User: Here is a starting antibody Fv design against TonB from Enterobacteriaceae. How does it sit on its target?

Starting design: VH: QVQLVQSGGGVVQPGRSLKLSCLASGYTIDDQFINWVKQRPGRGLEWIGRIIQVLDYVHYNQDFKDRFTISRDKSKNTLYLQMNSLRPEDTAVYYCARKKDYVFDDWGQGTLVTVSS VL: DIQMTQSPSTLSASVGDRVTITCKASENIYSALSWYQQKPGKAPKLLIYGASNLVTGVPSRFSGSGSGTDFTLTISSLQPDDFATYYCGQDYNSLQTFGQGTKVEVK

TonB: MMKISRAFLFAGCCLISACTSQMKGVAPEQLVSTPPVYPYYALANHLDGEVKIRFDVGANGKVEKMWILTSEPQHLFDDAVISAVAKWRFESNKPYKGMTKTIRFKLNNAG

The predicted pose of the binder on its target:
């Protein structure tokens, strides 16, 4: 992952090569990653897209709040993404704010 | 059978507030989009906004964003439309409606709001 | 926003008539269009989705056609139960918009 770092002194959990873990800043593991359901008209017309989100994971392991950061085409795939995120589950008792994810909608990469 | 049962309407004076309710019967609404739709007498349908409860995610029509708030009480499986600073043009029937598989397949019975002096 | 324009606004017809209602979108919505029926004092009822797919239980005299920006709802032989107002709505994106309605009334 990403590591990535973290872009700050602690630089995020997955981005640091050292294995010394710090309790502060450890992101919860995702346990259920329900994929979005393609909208029927987008599927029928081979429309591709991408939605970037930010979200907060609560202590109960569910997504509590989310934001659409970008959506291309605008508004088209939003409902599919939101419905999928509503079913996601993370480790309990590890609340974490500001996670990000990019969801790509692609039909038949080879055509 | 899934049903959306509405309540909370009435007659109010301009400038006042009113809170409409939409109770989901026969299913949990946590992962469903529930929408509010306005219909003025003799006029068409106008979308107000929608909520999906589990995420505290609400999306509004810009025409309503500053005076109307969509919220929920998860323990009661109920959605609300809070209408503030009411005007005579807010006189309408207000529907809650489920959007499933990208279509509105279930509508509440509607709640009449009358705003008059 | 995607504007939806219906015509005619009002249509007078007799039982047995073929009724045609049109809906035009201000931009391409592919096949993402639904038709609704509404009777006085009642909530709208979904008839057709995806421009042409009949909802289970809707009589076969109802049909929908079109794609892109131009769509048609047809009632092949009007029945007494069909006097109502009909709305189109676009399902292309989450900023929901509807046509202004077409009232089908007794001639």
């Amino acid at each position: 992952m990403m590591k990535i770092s973290r872009a700050f002194l602690f630089a995020g959990c997955c981005l640091i090569s050292a294995c010394t873990s710090q309790m502060k800043g450890v992101a919860p593991e995702q346990l259920v990653s329900t994929p979005p359901v393609y909208p029927y008209y987008a599927l029928a017309n081979h429309l591709d897209g991408e939605v970037k989100i930010r979200f907060d994971v609560g202590a109960n392991g569910k997504v509590e709040k989310m934001w659409i950061l970008t959506s291309e085409p605008q508004h088209l795939f939003d409902d599919a993404v939101i419905s999928a995120v509503a079913k996601w589950r993370f480790e309990s008792n590890k609340p974490y704010k500001g996670m990000t994810k990019t969801i790509r909608f692609k039909l038949n990469n080879a055509g | 059978q899934v049903q959306l049962v509405q309540s909370g309407g009435g007659v109010v004076q301009p400038g006042r507030s009113l809170k409409l309710s939409c109770l989901a019967s026969g299913y949990t609404i946590d992962d469903q989009f529930i929408n509010w739709v306005k219909q003025r007498p003799g006029r068409g349908l106008e979308w107000i906004g929608r909520i999906i409860q589990v995420l505290d995610y609400v999306h509004y029509n810009q025409d309503f964003k500053d005076r109307f708030t969509i919220s929920r009480d998860k323990s009661k499986n109920t959605l609300y439309l809070q209408m503030n600073s009411l005007r005579p043009e807010d006189t309408a029937v207000y529907y809650c409606a489920r959007k499933k598989d990208y279509v509105f397949d279930d509508w509440g019975q509607g709640t009449l709001v009358t705003v008059s002096s | 926003d995607i504007q939806m324009t219906q015509s005619p606004s009002t249509l007078s017809a007799s039982v047995g008539d073929r009724v045609t209602i049109t809906c035009k979108a201000s931009e391409n919505i592919y096949s993402a269009l639904s038709w609704y029926q509404q009777k006085p004092g009642k909530a709208p009822k979904l008839l057709i989705y995806g421009a042409s797919n009949l909802v289970t239980g809707v009589p076969s005299r109802f049909s929908g056609s079109g794609s892109g920006t131009d769509f048609t709802l047809t009632i092949s032989s009007l029945q007494p139960d069909d006097f109502a107002t009909y709305y189109c709505g676009q399902d292309y994106n989450s900023l929901q918009t509807f046509g202004q309605g077409t009232k089908v009334e007794v001639k």

Expert: The structures and changes in binding described here are a model's predictions, not laboratory measurements. Binder residues carry H: or L: for the heavy or light chain, TonB residues have no prefix, and numbering is sequential along each chain.

The heavy chain covers a TonB helix: H:Arg50 forms a salt bridge with Asp79, while H:Phe33, H:Ile52 and H:Tyr57 gather around Ile82. H:Tyr102 lies against the stretch from Val37 to Tyr41. The light chain hydrogen-bonds through its backbone to Tyr40 and Tyr41, and also meets Asn45, Leu47, His75 and Leu76. Each variant is compared with its parent, the best design so far.

User: What does H:p.Tyr102Phe do in CDR-H3?

Expert: By the model, binding is about as likely as before, so the parent stays. Removing the hydroxyl costs a hydrogen bond to the Val37 backbone, but the ring still rests against Pro39, Tyr40 and Ala80. That bond appears dispensable.

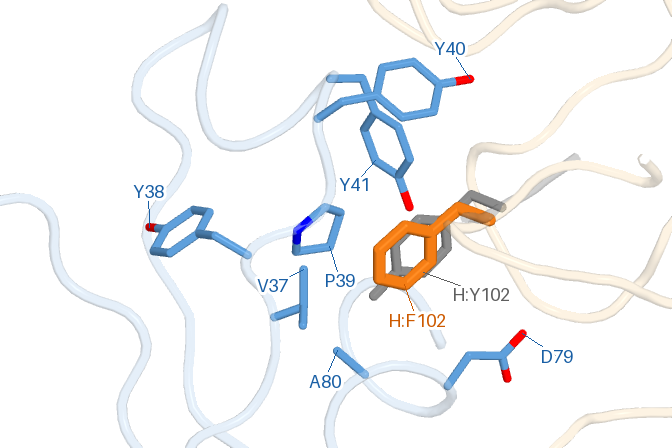
H:p.Tyr102Phe, with the old side chain in gray, the new one in orange, and TonB residues including Val37, Pro39 and Tyr40 in blue. Throughout, dashed lines are the polar contacts of just the one model drawn; the discussion ignores those that don't recur across predictions.

User: What about H:p.Phe33Val with L:p.Ser31Ile?

Expert: This variant is predicted to be less likely to bind and is dropped. In CDR-H1, phenylalanine reaches Asp79 and Ile82, whereas the shorter valine makes no lasting contact. In CDR-L1, isoleucine leans on Tyr41, which serine only grazes. Lost heavy-chain packing is a plausible cause, but either mutation could be responsible.

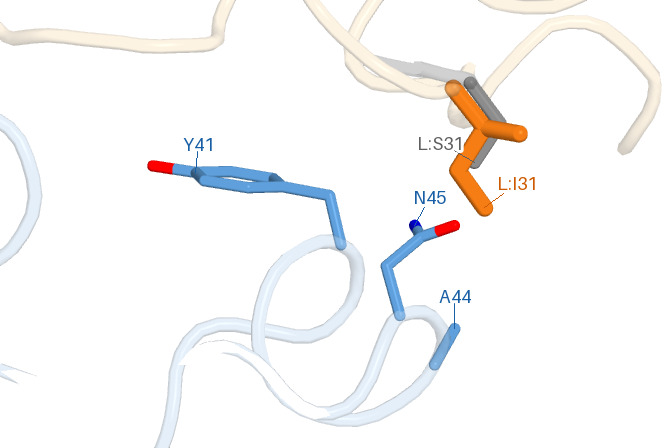
L:p.Ser31Ile beside TonB Tyr41, Ala44 and Asn45.

User: And H:p.Tyr57Trp with L:p.Leu33Ile?

Expert: The model sees little difference, and the parent stands. The larger CDR-H2 ring keeps Ile82 and extends to Met66, while the CDR-L1 residue loses a faint touch on Tyr40. The added hydrophobic contact brings no evident net gain.

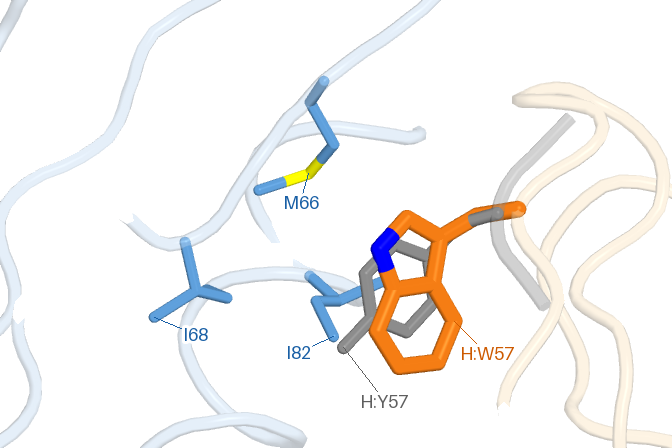
H:p.Tyr57Trp with TonB Met66, Ile68 and Ile82.

User: How does H:p.Tyr102Lys fare with L:p.Tyr30Asp?

Expert: It is far less likely to bind, by the model, and is discarded. In the parent, H:Tyr102 covers Pro39, Tyr40, Tyr41 and Ala80, and L:Tyr30 meets Asn45 and Leu47. The variant cannot be placed reliably, so its contacts are unknown. Charges probably make poor substitutes for rings on these largely nonpolar patches, though the mutations' effects cannot be separated.

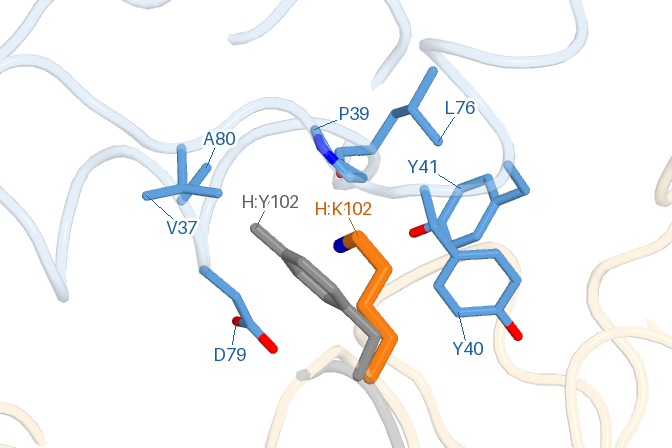
H:p.Tyr102Lys laid onto the parent's pose, near TonB Pro39, Tyr40, Tyr41 and Ala80.

User: What happens with L:p.Ser31Asn?

Expert: Binding becomes more likely in the model, and this variant is the new parent. Serine only skims Tyr40, Tyr41 and Asn45, while asparagine settles against Tyr41 and hydrogen-bonds to Asn45. Its amide seems to supply the reach and polarity that suit this helix.

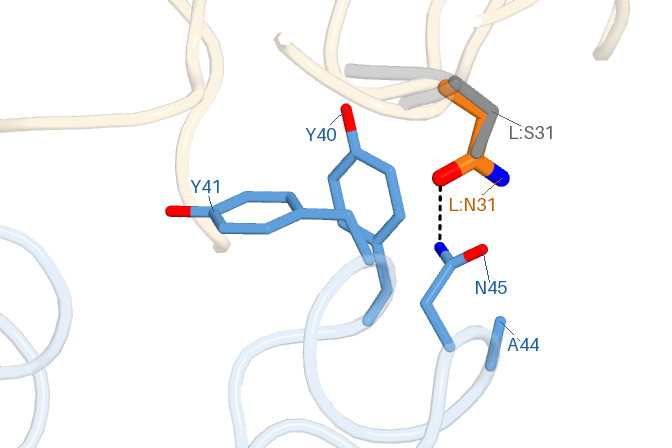
L:p.Ser31Asn with TonB Tyr40, Tyr41 and Asn45.

User: What of H:p.Arg50Trp with H:p.Tyr102Asn?

Expert: The model rates the pair less likely to bind, so neither is kept. In CDR-H2, tryptophan trades the Asp79 salt bridge for contact with Ile82. Asparagine holds none of the tyrosine's contacts around Pro39. Elsewhere, H:Phe33 gains Ser83, but H:Asp31 loses its salt bridge to Lys87. The missing CDR-H3 ring may matter, although this variant does not isolate it.

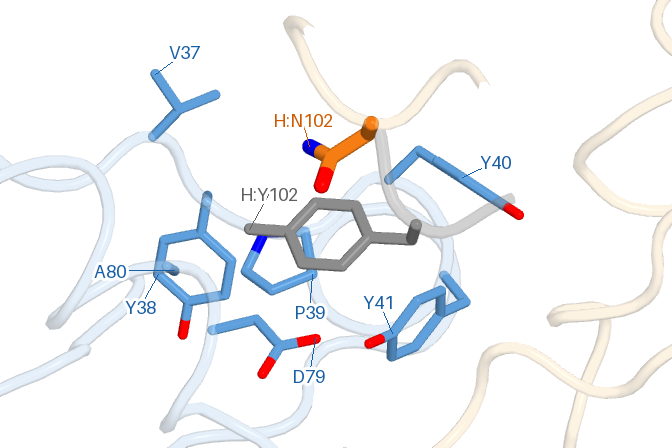
H:p.Tyr102Asn near TonB Val37, Pro39, Tyr40 and Ala80.

User: Suppose H:p.Asp31Tyr is combined with H:p.Tyr102Phe.

Expert: That variant is more likely to bind, by the model, and both mutations carry forward. In CDR-H1, aspartate has a salt bridge to Lys87 and a backbone hydrogen bond to Ser83. Tyrosine instead lies against Ala86 and Lys87 and hydrogen-bonds to Arg89. H:Phe102 gives up the Val37 bond but adds Tyr38 to its packing. Since phenylalanine alone makes little difference in the starting design, H:Tyr31 is the likelier contributor, though they may act together.

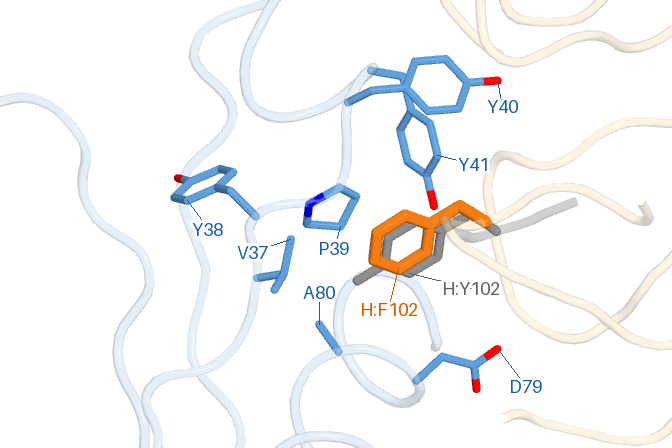
H:p.Tyr102Phe with TonB Tyr38, Pro39, Tyr40 and Tyr41.

User: What do H:p.Leu55Val and H:p.Asp56Glu do in CDR-H2?

Expert: Together they make binding more likely in the model, giving a new parent. Valine keeps leucine's contacts with Met66 and Ala86 and exchanges Val85 for Lys65. Glutamate retains aspartate's backbone-to-backbone hydrogen bond with Glu64, extends that pairing to Met66, and forms a salt bridge with Lys65. The backbones of L:Ser94 and His75 also pair up. A strand-favoring valine beside a longer acid may fit this TonB strand better, but neither can take sole credit.

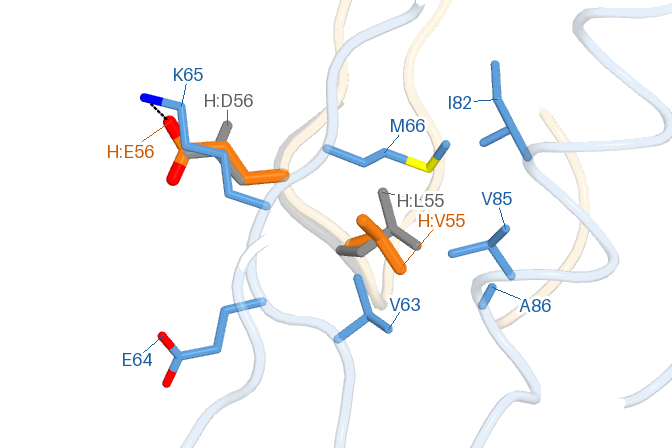
H:p.Leu55Val and H:p.Asp56Glu beside TonB Glu64, Lys65, Met66 and Ala86.

User: How about H:p.Lys99Arg with L:p.Ala32Thr?

Expert: This combination is predicted to be less likely to bind, and the parent remains. In CDR-H3, arginine forms a salt bridge with Asp79, which lysine hardly reaches. In CDR-L1, threonine meets Tyr41 as alanine does. However, H:Phe102 leaves Tyr38, Tyr40 and Ala80 for Tyr41. That rearrangement may outweigh the salt bridge, and either mutation could cause it.

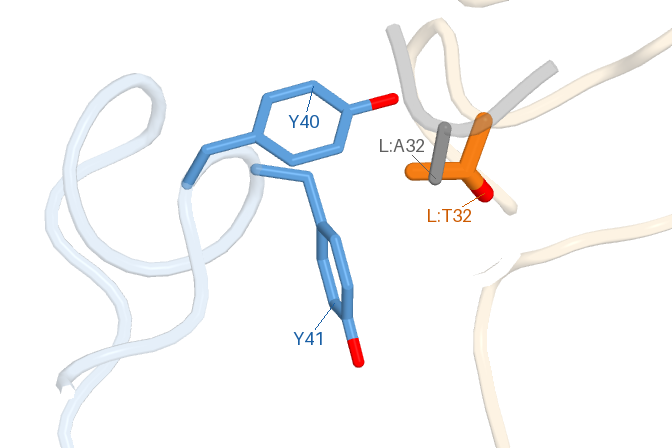
L:p.Ala32Thr next to TonB Tyr40 and Tyr41.

User: What follows from L:p.Tyr30Trp?

Expert: The predicted chance of binding hardly moves, so tyrosine stays. Either ring rests on Asn45 and Leu47, suggesting that tyrosine already covers what this CDR-L1 position can use.

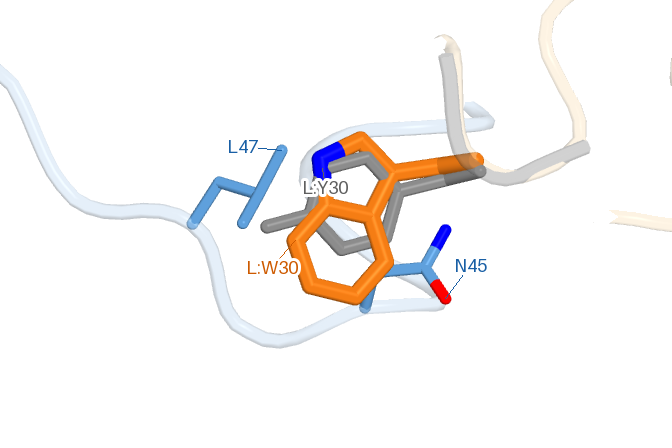
L:p.Tyr30Trp with TonB Asn45 and Leu47.

User: And H:p.Val103Ile?

Expert: It is about as likely to bind as the parent, by the model, and is not adopted. Both side chains merely brush Tyr40 from CDR-H3, so the extra carbon seems to find little to do. A new contact between H:Tyr57 and Ile68 brings no clear benefit.

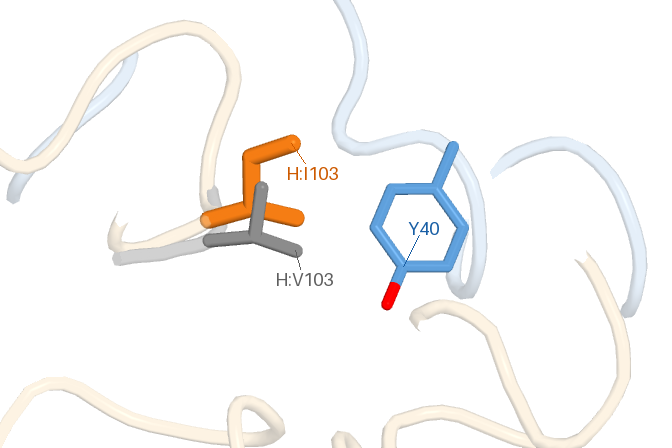
H:p.Val103Ile near TonB Tyr40.

User: What does L:p.Asp91Val do in CDR-L3?

Expert: The model finds binding neither more nor less likely, leaving the parent in place. Valine loses aspartate's hydrogen bond to Tyr40, but keeps the backbone bond to Tyr41 and packs against that residue. Gains elsewhere, including a salt bridge from H:Lys99 to Asp79, may offset the loss.

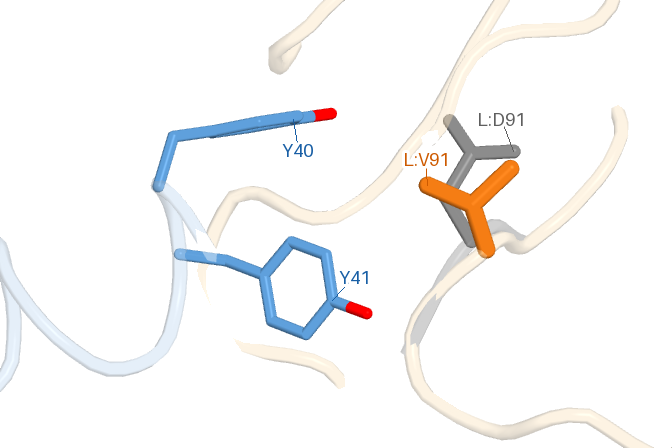
L:p.Asp91Val beside TonB Tyr40 and Tyr41.

User: And L:p.Asn93Ser, in the same loop?

Expert: The predicted likelihood of binding is essentially unchanged, and asparagine is retained. Asparagine sits against His75, whereas the shorter serine scarcely meets it, and L:Tyr92 loses its backbone hydrogen bond to Tyr41. The contacts do not explain why these losses are tolerated.

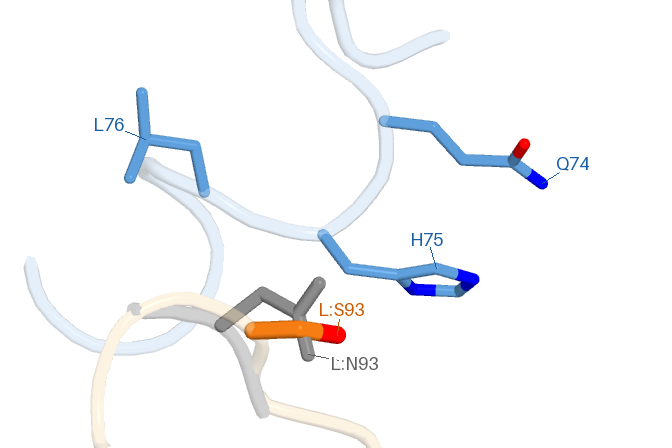
L:p.Asn93Ser with TonB Gln74, His75 and Leu76.

User: How does L:p.Ala32Val fare?

Expert: Valine makes the design less likely to bind, by the model, so alanine stays. Both touch Tyr41, but with valine, Tyr40 loses its hydrogen bonds to L:Asp91 and the L:Gly50 backbone, and H:Phe102 slips off Tyr38. A branched side chain probably crowds this spot, which would also fit the threonine variant.

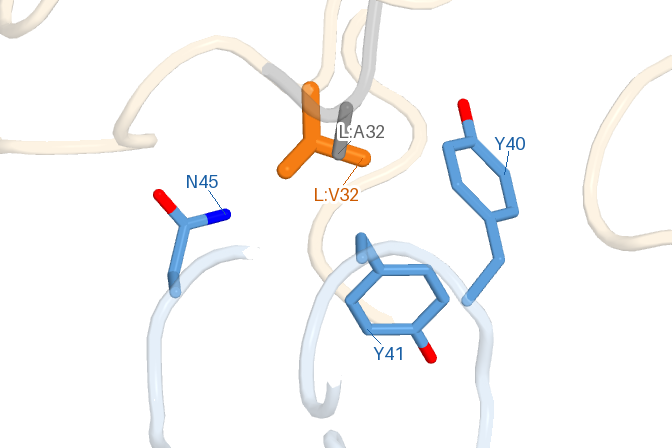
L:p.Ala32Val near TonB Tyr40, Tyr41 and Asn45.

User: What about H:p.Phe33Leu?

Expert: The model judges this variant more likely to bind, and it becomes the parent. Leucine keeps phenylalanine's contact with Asp79 and gives up Ile82, while H:Lys99 gains a salt bridge to Asp79. Perhaps leucine leaves room for the lysine while still reaching the helix, which valine at this position does not reach.

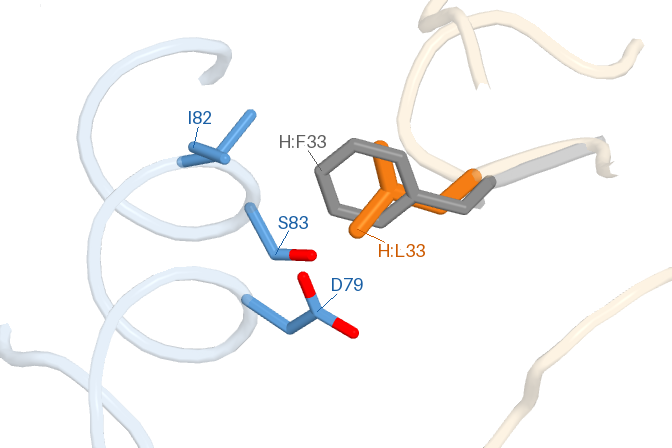
H:p.Phe33Leu with TonB Asp79, Ile82 and Ser83.

User: What happens with H:p.Arg50Ser and L:p.Leu95Ile?

Expert: Binding is predicted to be about equally likely, and the parent is kept. Serine gives up arginine's salt bridge to Asp79, isoleucine preserves the CDR-L3 contact with His75, and H:Val103 loses Tyr40. The arginine may be dispensable because H:Lys99 also pairs with Asp79 in this parent.

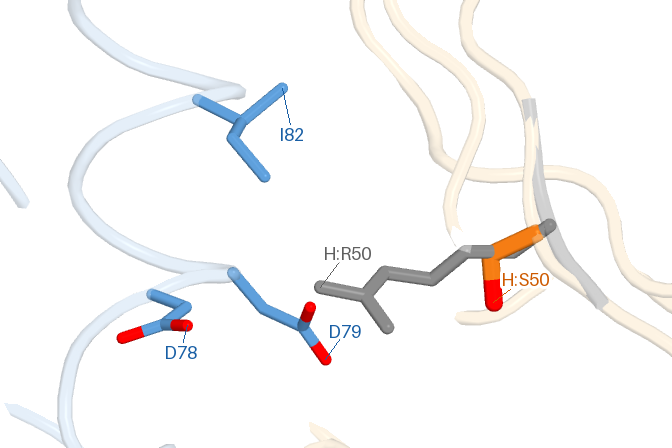
H:p.Arg50Ser near TonB Asp78, Asp79 and Ile82.

User: Which design comes out best overall?

Expert: It is the one carrying H:p.Asp31Tyr, H:p.Phe33Leu, H:p.Leu55Val, H:p.Asp56Glu, H:p.Tyr102Phe and L:p.Ser31Asn. By the model, it is far more likely to bind than the starting design, and its interface is predicted with confidence.

Its sequence: VH: QVQLVQSGGGVVQPGRSLKLSCLASGYTIDYQLINWVKQRPGRGLEWIGRIIQVVEYVHYNQDFKDRFTISRDKSKNTLYLQMNSLRPEDTAVYYCARKKDFVFDDWGQGTLVTVSS VL: DIQMTQSPSTLSASVGDRVTITCKASENIYNALSWYQQKPGKAPKLLIYGASNLVTGVPSRFSGSGSGTDFTLTISSLQPDDFATYYCGQDYNSLQTFGQGTKVEVK

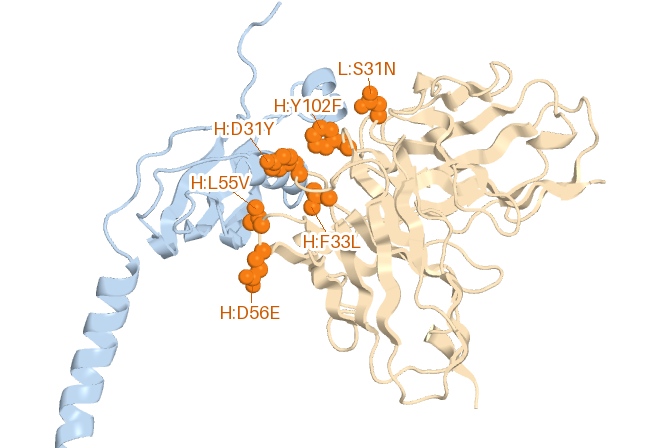
The whole final complex, with TonB in pale blue, the binder in pale orange, and side chains that differ from the start as orange spheres.

User: So what does TonB want from a binder?

Expert: Around Tyr40 and Tyr41, the predictions favor an aromatic ring at H:102, with the hydroxyl optional, a small alanine at L:32, and an amide at L:31 that reaches Asn45. Either tyrosine or tryptophan at L:30 serves to cover Leu47.

Along the helix bearing Asp79 and Ile82, they favor leucine at H:33 and a positive partner for Asp79, supplied by H:Arg50 and H:Lys99, while H:Ile52 and H:Tyr57 cover Ile82. Tyrosine at H:31 suits the region from Ala86 to Arg89, and valine and glutamate at H:55 and H:56 suit the strand around Lys65, though these preferences come from paired mutations.

The predictions argue against branching at L:32 and, less certainly because other mutations accompany them, against lysine or asparagine at H:102, aspartate at L:30, and valine at H:33. Extra bulk at H:57, H:103 or L:30 offers no clear gain. The favored side chains reach a specific partner while leaving the packing and hydrogen bonds around Tyr40 and Tyr41 largely intact.